# Reading a minibinder's interface with ribosomal protein uS17

The target, bacterial uS17, is an RNA-binding protein of the small ribosomal subunit. The site in question lay across its strands and neighboring loops, where hydrophobic side chains sat among many arginines.

Target sequence: MTDRGIKKKLTGTVVSNRMDKTAVVMVERLTRHPLYGKYFRRHSRFFAHDPDNGCAIGDQVRIIESRPLSRLKRWRVLEIVKKAAQEVQ

Starting minibinder, 89 residues: DEEEIARMSIEEVITALMIIGAEAFELLERGRKREAIRRVRRKLRSYMRAGLLSPKYFNRMVEAVRNGDFDAYQEAVEESEMYLYALAQ

The binder met this surface mainly through helices 2 and 5. Each variant was made from, and compared with, the best design so far, called the baseline. All structures and binding outcomes here came from computation, not experiment.

## The polar contacts and their neighbors

According to the prediction, the T15W/E81D variant bound far worse than the baseline. Binder T15 had rested against target V15 and hydrogen-bonded to target R45, while binder E81 had bonded to target H43 and R45. No reliable pose emerged, but tryptophan may have been too bulky, or aspartate too short.

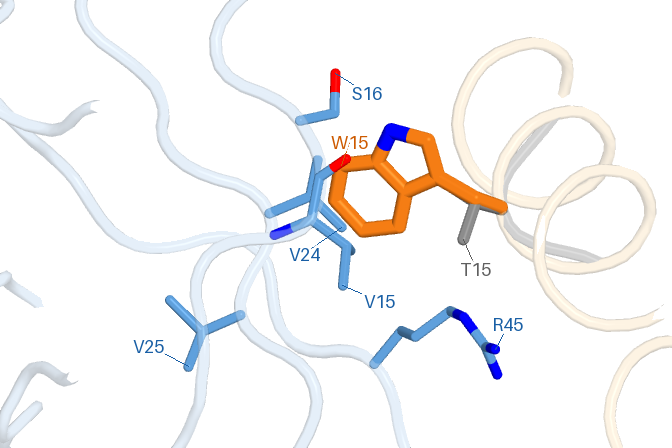
T15W laid onto the baseline's pose, with the old side chain gray, the new one orange, and target residues including V15 and R45 blue. These views use one predicted model apiece and draw its polar contacts as dashes; a bond that most other predictions lack is treated as absent in the text.

Carrying E11K/E78Q, the binder was impaired in predicted binding. Its E11 had only grazed the target, but E78 had formed salt bridges with target R29 and R42 and a hydrogen bond with S44. The new contacts were uncertain, though both mutations made the binder more positive, plausibly a poor match for this basic surface.

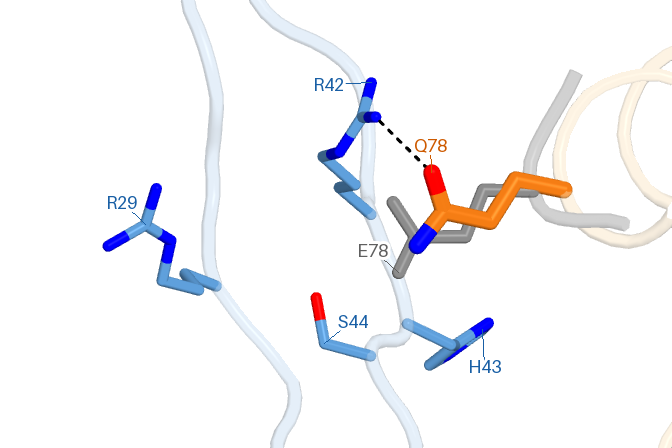
E78Q beside target R29, R42, H43 and S44.

Predicted affinity for the D71E/E81R variant went down sharply. Binder D71 had paired with target R74, and binder E81 with target R45. The variant could not be placed with confidence. D71E preserved its charge, so the arginine introduced opposite target R45 was the likelier problem.

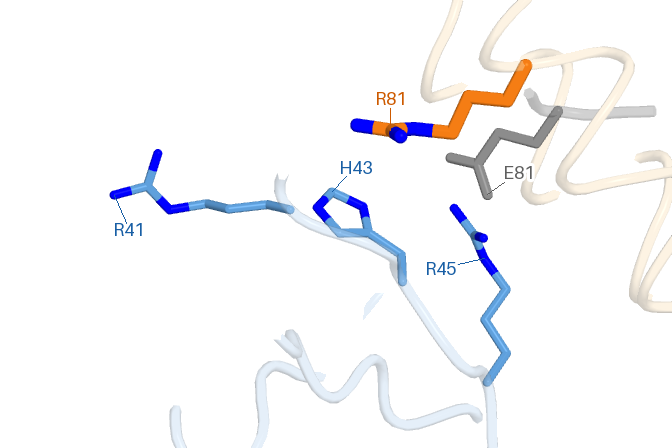
E81R with target R41, H43 and R45.

When Q74I/Y85F was modeled, it appeared to impair binding. Binder Q74 had hydrogen-bonded to the backbone of target R45, whereas binder Y85 had no steady partner. Isoleucine's side chain cannot make that bond, a possible explanation in the absence of a dependable pose.

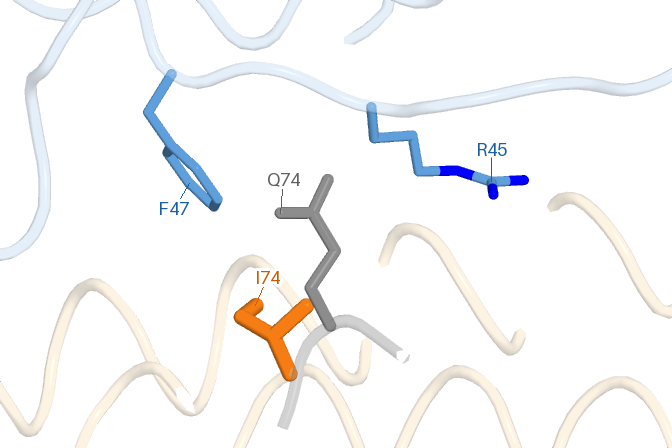
Q74I near target R45 and F47.

The modeled interaction of the E23K/E78I variant lost much of its strength against the baseline. Binder E23 had made no lasting contact, while E78 had engaged target R29, R42 and S44. The geometry was unresolved, but isoleucine offered those residues no polar partner, and lysine may have added repulsion.

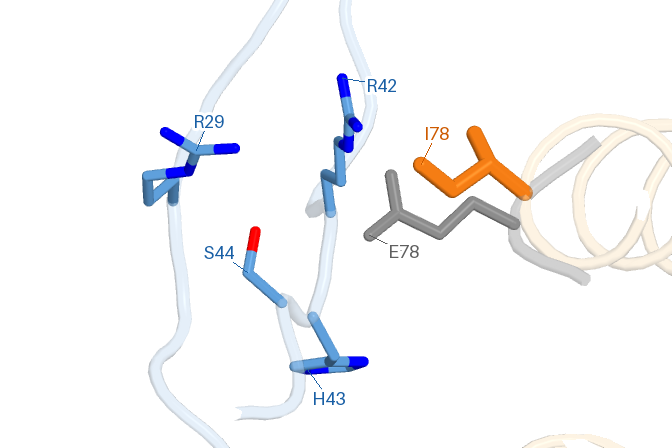
E78I among target R29, R42, H43 and S44.

## Packing along the two helices

The I19N/E29S variant was predicted to bind far worse than the baseline. On helix 2, I19 had leaned on target R18, and E29 had hydrogen-bonded to the backbone of target R71. Asparagine offers less nonpolar surface and serine less reach, though no trustworthy pose showed which mattered.

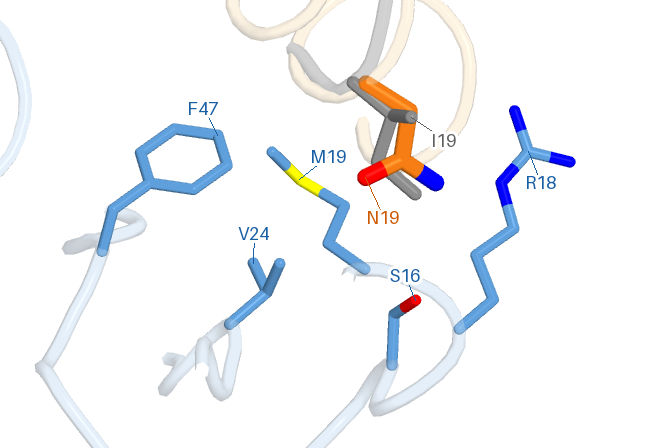
I19N laid onto the baseline's pose, near target R18, M19 and F47.

With I14K/E23K, the binder's computed binding was weaker than the baseline's. Its I14 had lain against target R45, while E23 had no regular partner. The new arrangement was unclear, but two added lysines, one beside that arginine, may have been repelled.

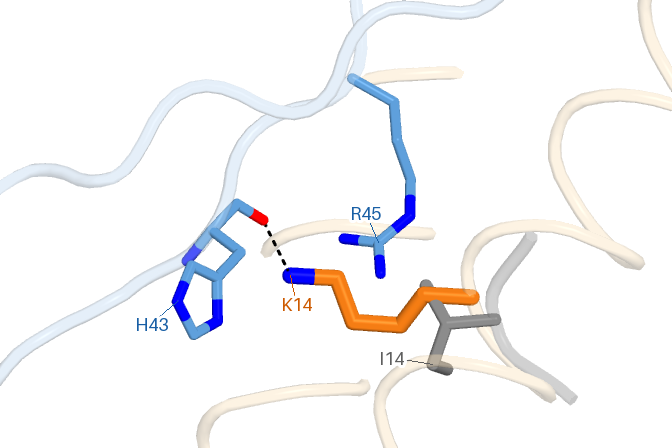
I14K next to target H43 and R45.

Predicted affinity fell for I19A/D71P. Binder I19 had touched target R18, and binder D71 had made a salt bridge with target R74. With no firm pose, reduced packing, the missing charge and proline's effect on helix 5 all remained possible causes.

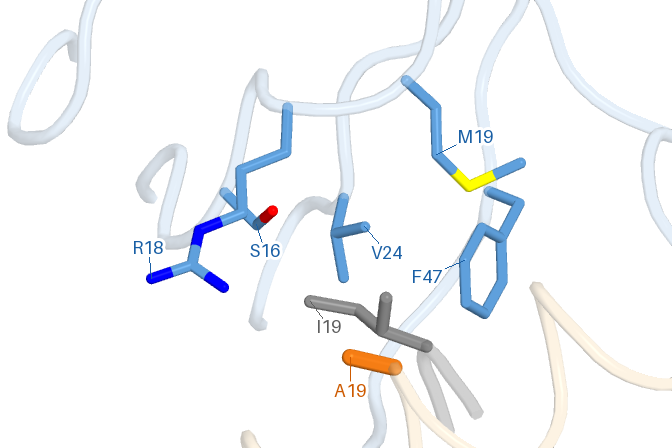
I19A with target R18, M19, V24 and F47.

Modeling F70R/E78D suggested a severe loss of binding. Binder F70 had nestled against target F47 and L72, a hydrophobic patch probably ill suited to arginine. Aspartate kept the charge of binder E78 but shortened its reach toward target R29 and R42. Neither new side chain could be placed reliably.

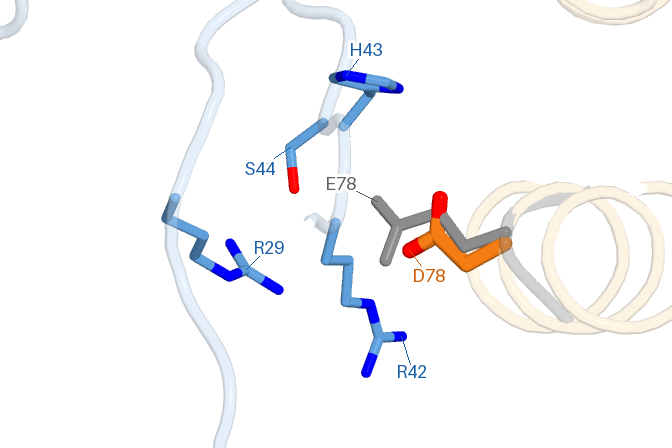
E78D laid onto the baseline's pose, with target R29, R42 and S44.

## The patch around target F47 and L72

The interaction made by A22G/F70I kept roughly the baseline's predicted strength. Binder A22 had packed against target M19, F47 and L72, which glycine only brushed. At binder position 70, isoleucine retained target L72 and exchanged F47 for R71. Binder T15 also lost its hydrogen bond to target R45. The contacts did not explain why this cost so little, and the starting design remained the baseline.

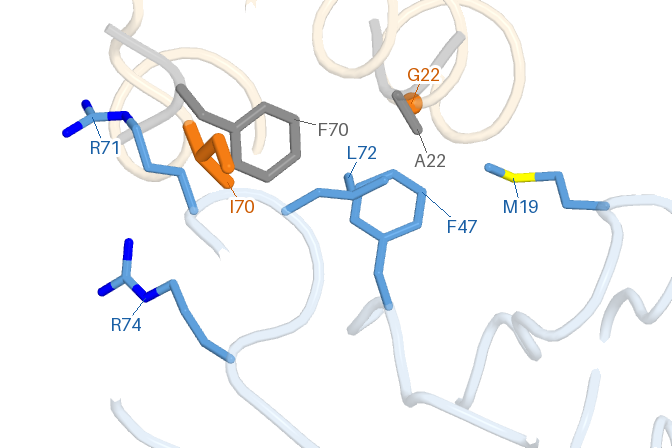
F70I and A22G with target M19, F47, R71 and L72.

According to the prediction, A22Y/E79D bound far better than the baseline. Tyrosine met the same target residues as alanine, M19, F47 and L72, presumably covering them more fully with its ring. Binder D79 formed a salt bridge with target R42, where E79 had lacked a steady contact, and binder F25 gained packing against target L72. Either mutation could have contributed, and both were carried into the new baseline.

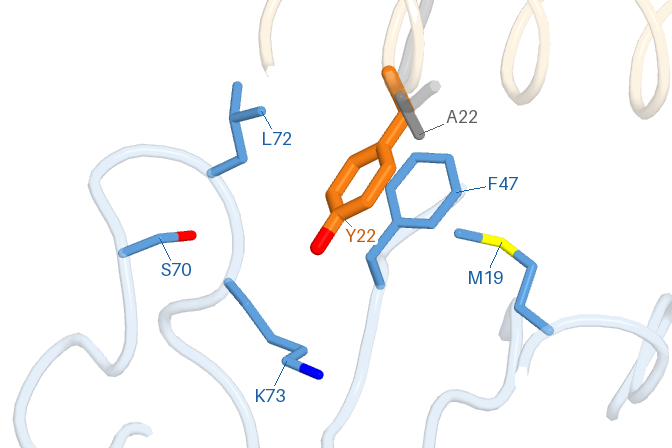
A22Y beside target M19, F47 and L72.

Carrying E11W/Y22I, the binder was greatly impaired in predicted binding relative to this baseline. Its E11 had just skimmed target R45, while Y22 had covered the hydrophobic patch. No convincing pose was found. Branched isoleucine may have fitted poorly in place of a flat ring, or tryptophan may have crowded the edge.

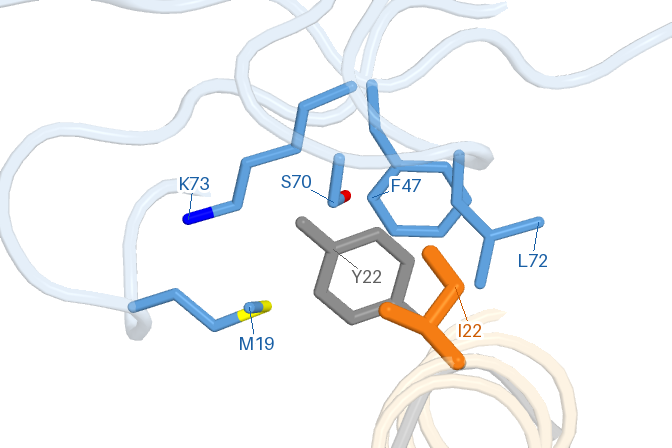
Y22I with target M19, F47 and L72.

## The strand from target R42 to F47

Computed affinity for I14D/Q74L dropped steeply. Both original binder residues had held target R45, I14 by packing and Q74 through a hydrogen bond to its backbone. Although the pose was uncertain, aspartate seemed a poor replacement for the packing, and leucine could not supply the bond.

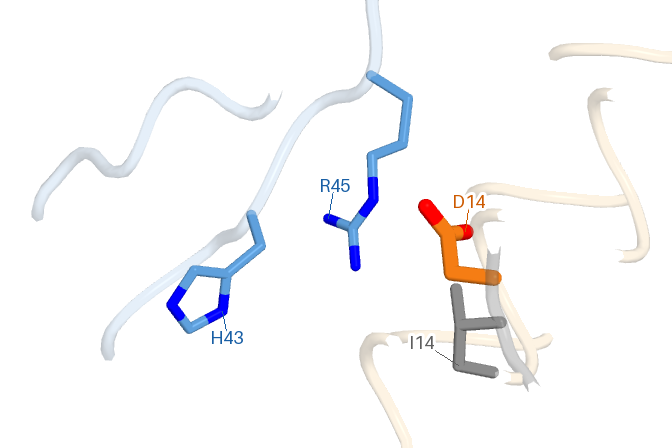
I14D near target H43 and R45.

In the model, I14S/Y22R appeared to impair binding heavily. Binder I14 had contacted target R45, and binder Y22 target M19, F47 and L72. The new contacts could not be established, but a positive charge on that hydrophobic patch, with target arginines nearby, was a plausible liability.

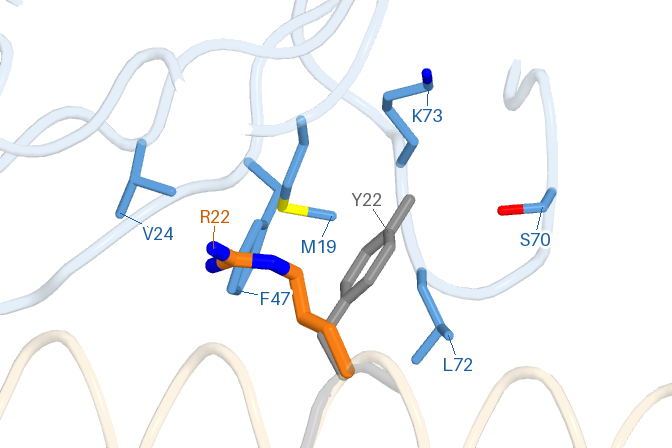
Y22R laid onto the baseline's pose, with target M19, F47 and L72.

The predicted interaction of Q74S/E78N lost a great deal of strength. Binder S74 made no steady contact, giving up glutamine's bond to the backbone of target R45. Binder N78 merely grazed target H43, without glutamate's links to R29, R42 and S44. The shorter, neutral side chains apparently could not hold this polar network together.

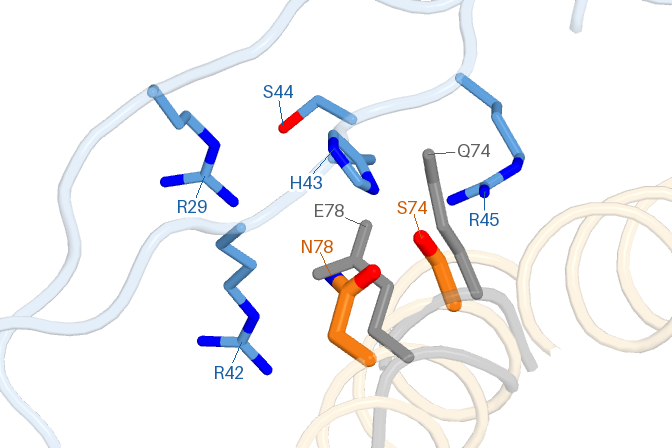
E78N and Q74S with target R29, R42, S44 and R45.

The prediction had M18E/E78Y binding far worse than the baseline. Binder M18 had sat against target R45 and F47, and binder E78 had paired with target R29 and R42. No secure pose resulted. Placing a charge against target F47 and removing one from the arginines could both have hurt.

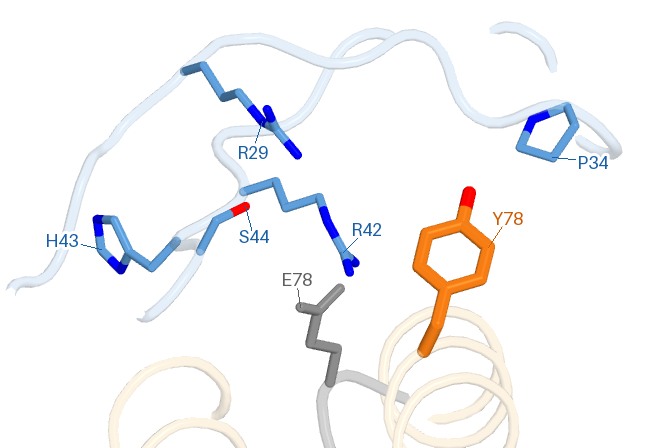
E78Y among target R29, P34, R42 and S44.

With T15Y/Q74E, the binder was expected to bind much more weakly. Its T15 had contacted target V15 and R45, and its Q74 the backbone of that arginine. The pose was doubtful, but tyrosine may have been too large, and charged glutamate lacks glutamine's ability to donate a hydrogen bond.

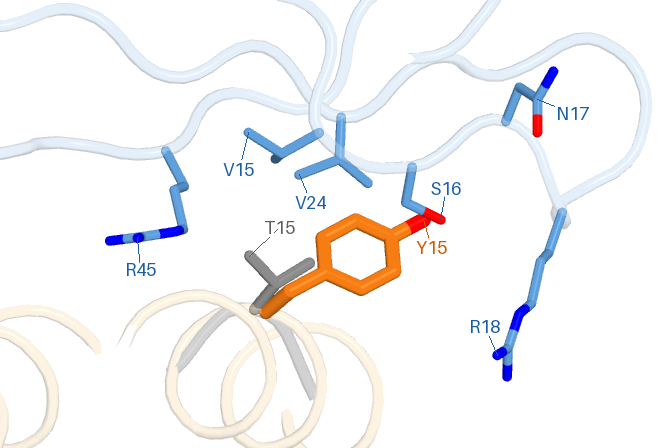
T15Y laid onto the baseline's pose, near target V15, R18 and R45.

## The contact face of helix 2

Predicted affinity for Y22H/F25H went far down. Like the rings they replaced, binder H22 lay against target M19, F47 and L72, and binder H25 against L72, so the contacts alone did not explain the loss. Two more polar rings may have made a poorer cover for the patch.

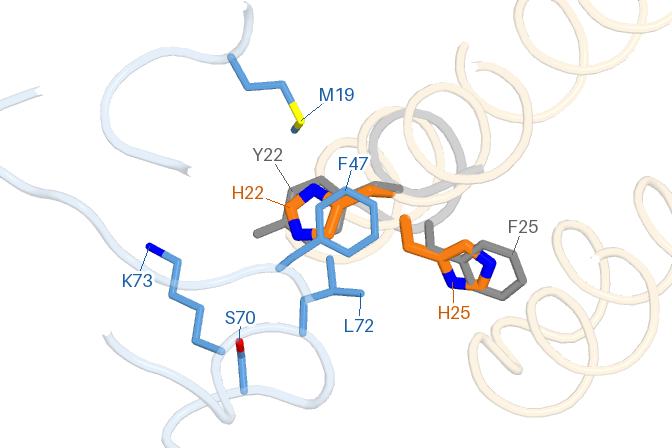
Y22H and F25H beside target M19, F47 and L72.

When I14A/Y22H was modeled, it appeared to enhance binding, and both mutations were kept. Binder A14 scarcely reached target R45, against which isoleucine had packed, while H22 retained tyrosine's three partners. Elsewhere, binder E78 gained packing against target R42, and binder I19 lost contact with target M19. These shifts did not clearly explain the gain, and neither mutation was tested alone. Still, Y22H appeared in the preceding variant too, which suggested that F25H, alone or paired with it, caused that loss.

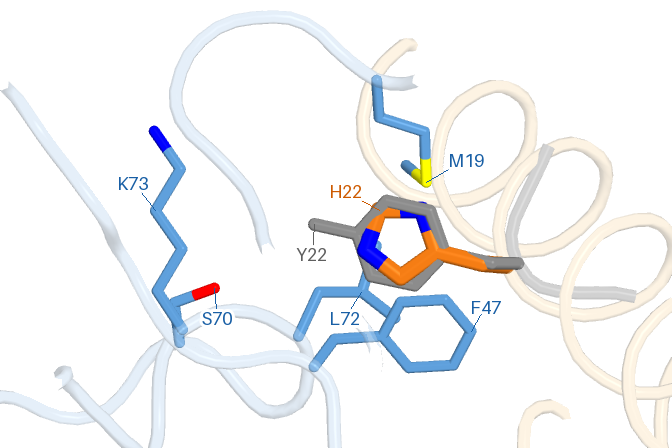
Y22H with target M19, F47 and L72.

## The interface as a whole

The best design carried I14A/A22H/E79D relative to the start. It was predicted to bind far better than the starting design, with a confidently modeled interface.

Final sequence: DEEEIARMSIEEVATALMIIGHEAFELLERGRKREAIRRVRRKLRSYMRAGLLSPKYFNRMVEAVRNGDFDAYQEAVEDSEMYLYALAQ

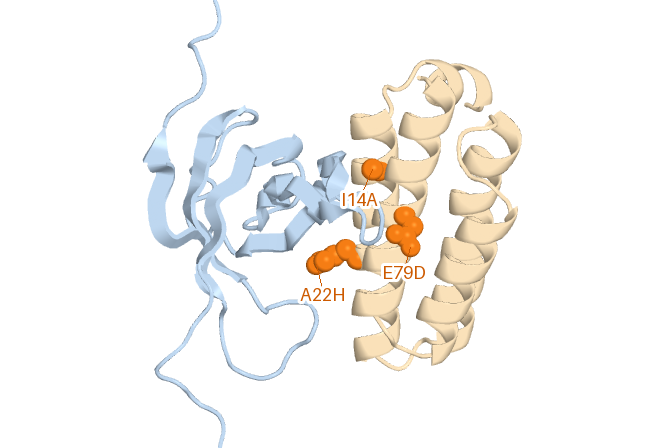
The final complex, with the target pale blue, the binder pale orange, and the side chains changed by I14A/A22H/E79D as orange spheres.

Because mutations came in pairs, the preferences of single positions remained inferences. Over target M19, F47 and L72, the predictions favored a flat ring, histidine or tyrosine, at binder position 22, surrounded by hydrophobic M18, I19, F25 and F70. Near target V15 and R45, small binder side chains sufficed: threonine at 15 and alanine at 14.

On helix 5, the predictions favored acids and hydrogen-bonding groups of suitable length. Binder Q74 reached the backbone of target R45, binder E78 and D79 shared target R42, and binder E81 held target H43 and R45. Every variant that replaced binder Q74, E78 or E81 fared worse, even with a similar residue.

The changes to avoid on the binder, by these predictions, were added positive charge facing this arginine-rich site, bulky rings at 15, isoleucine or arginine at 22, and polar replacements at 18, 19, 25 or 70.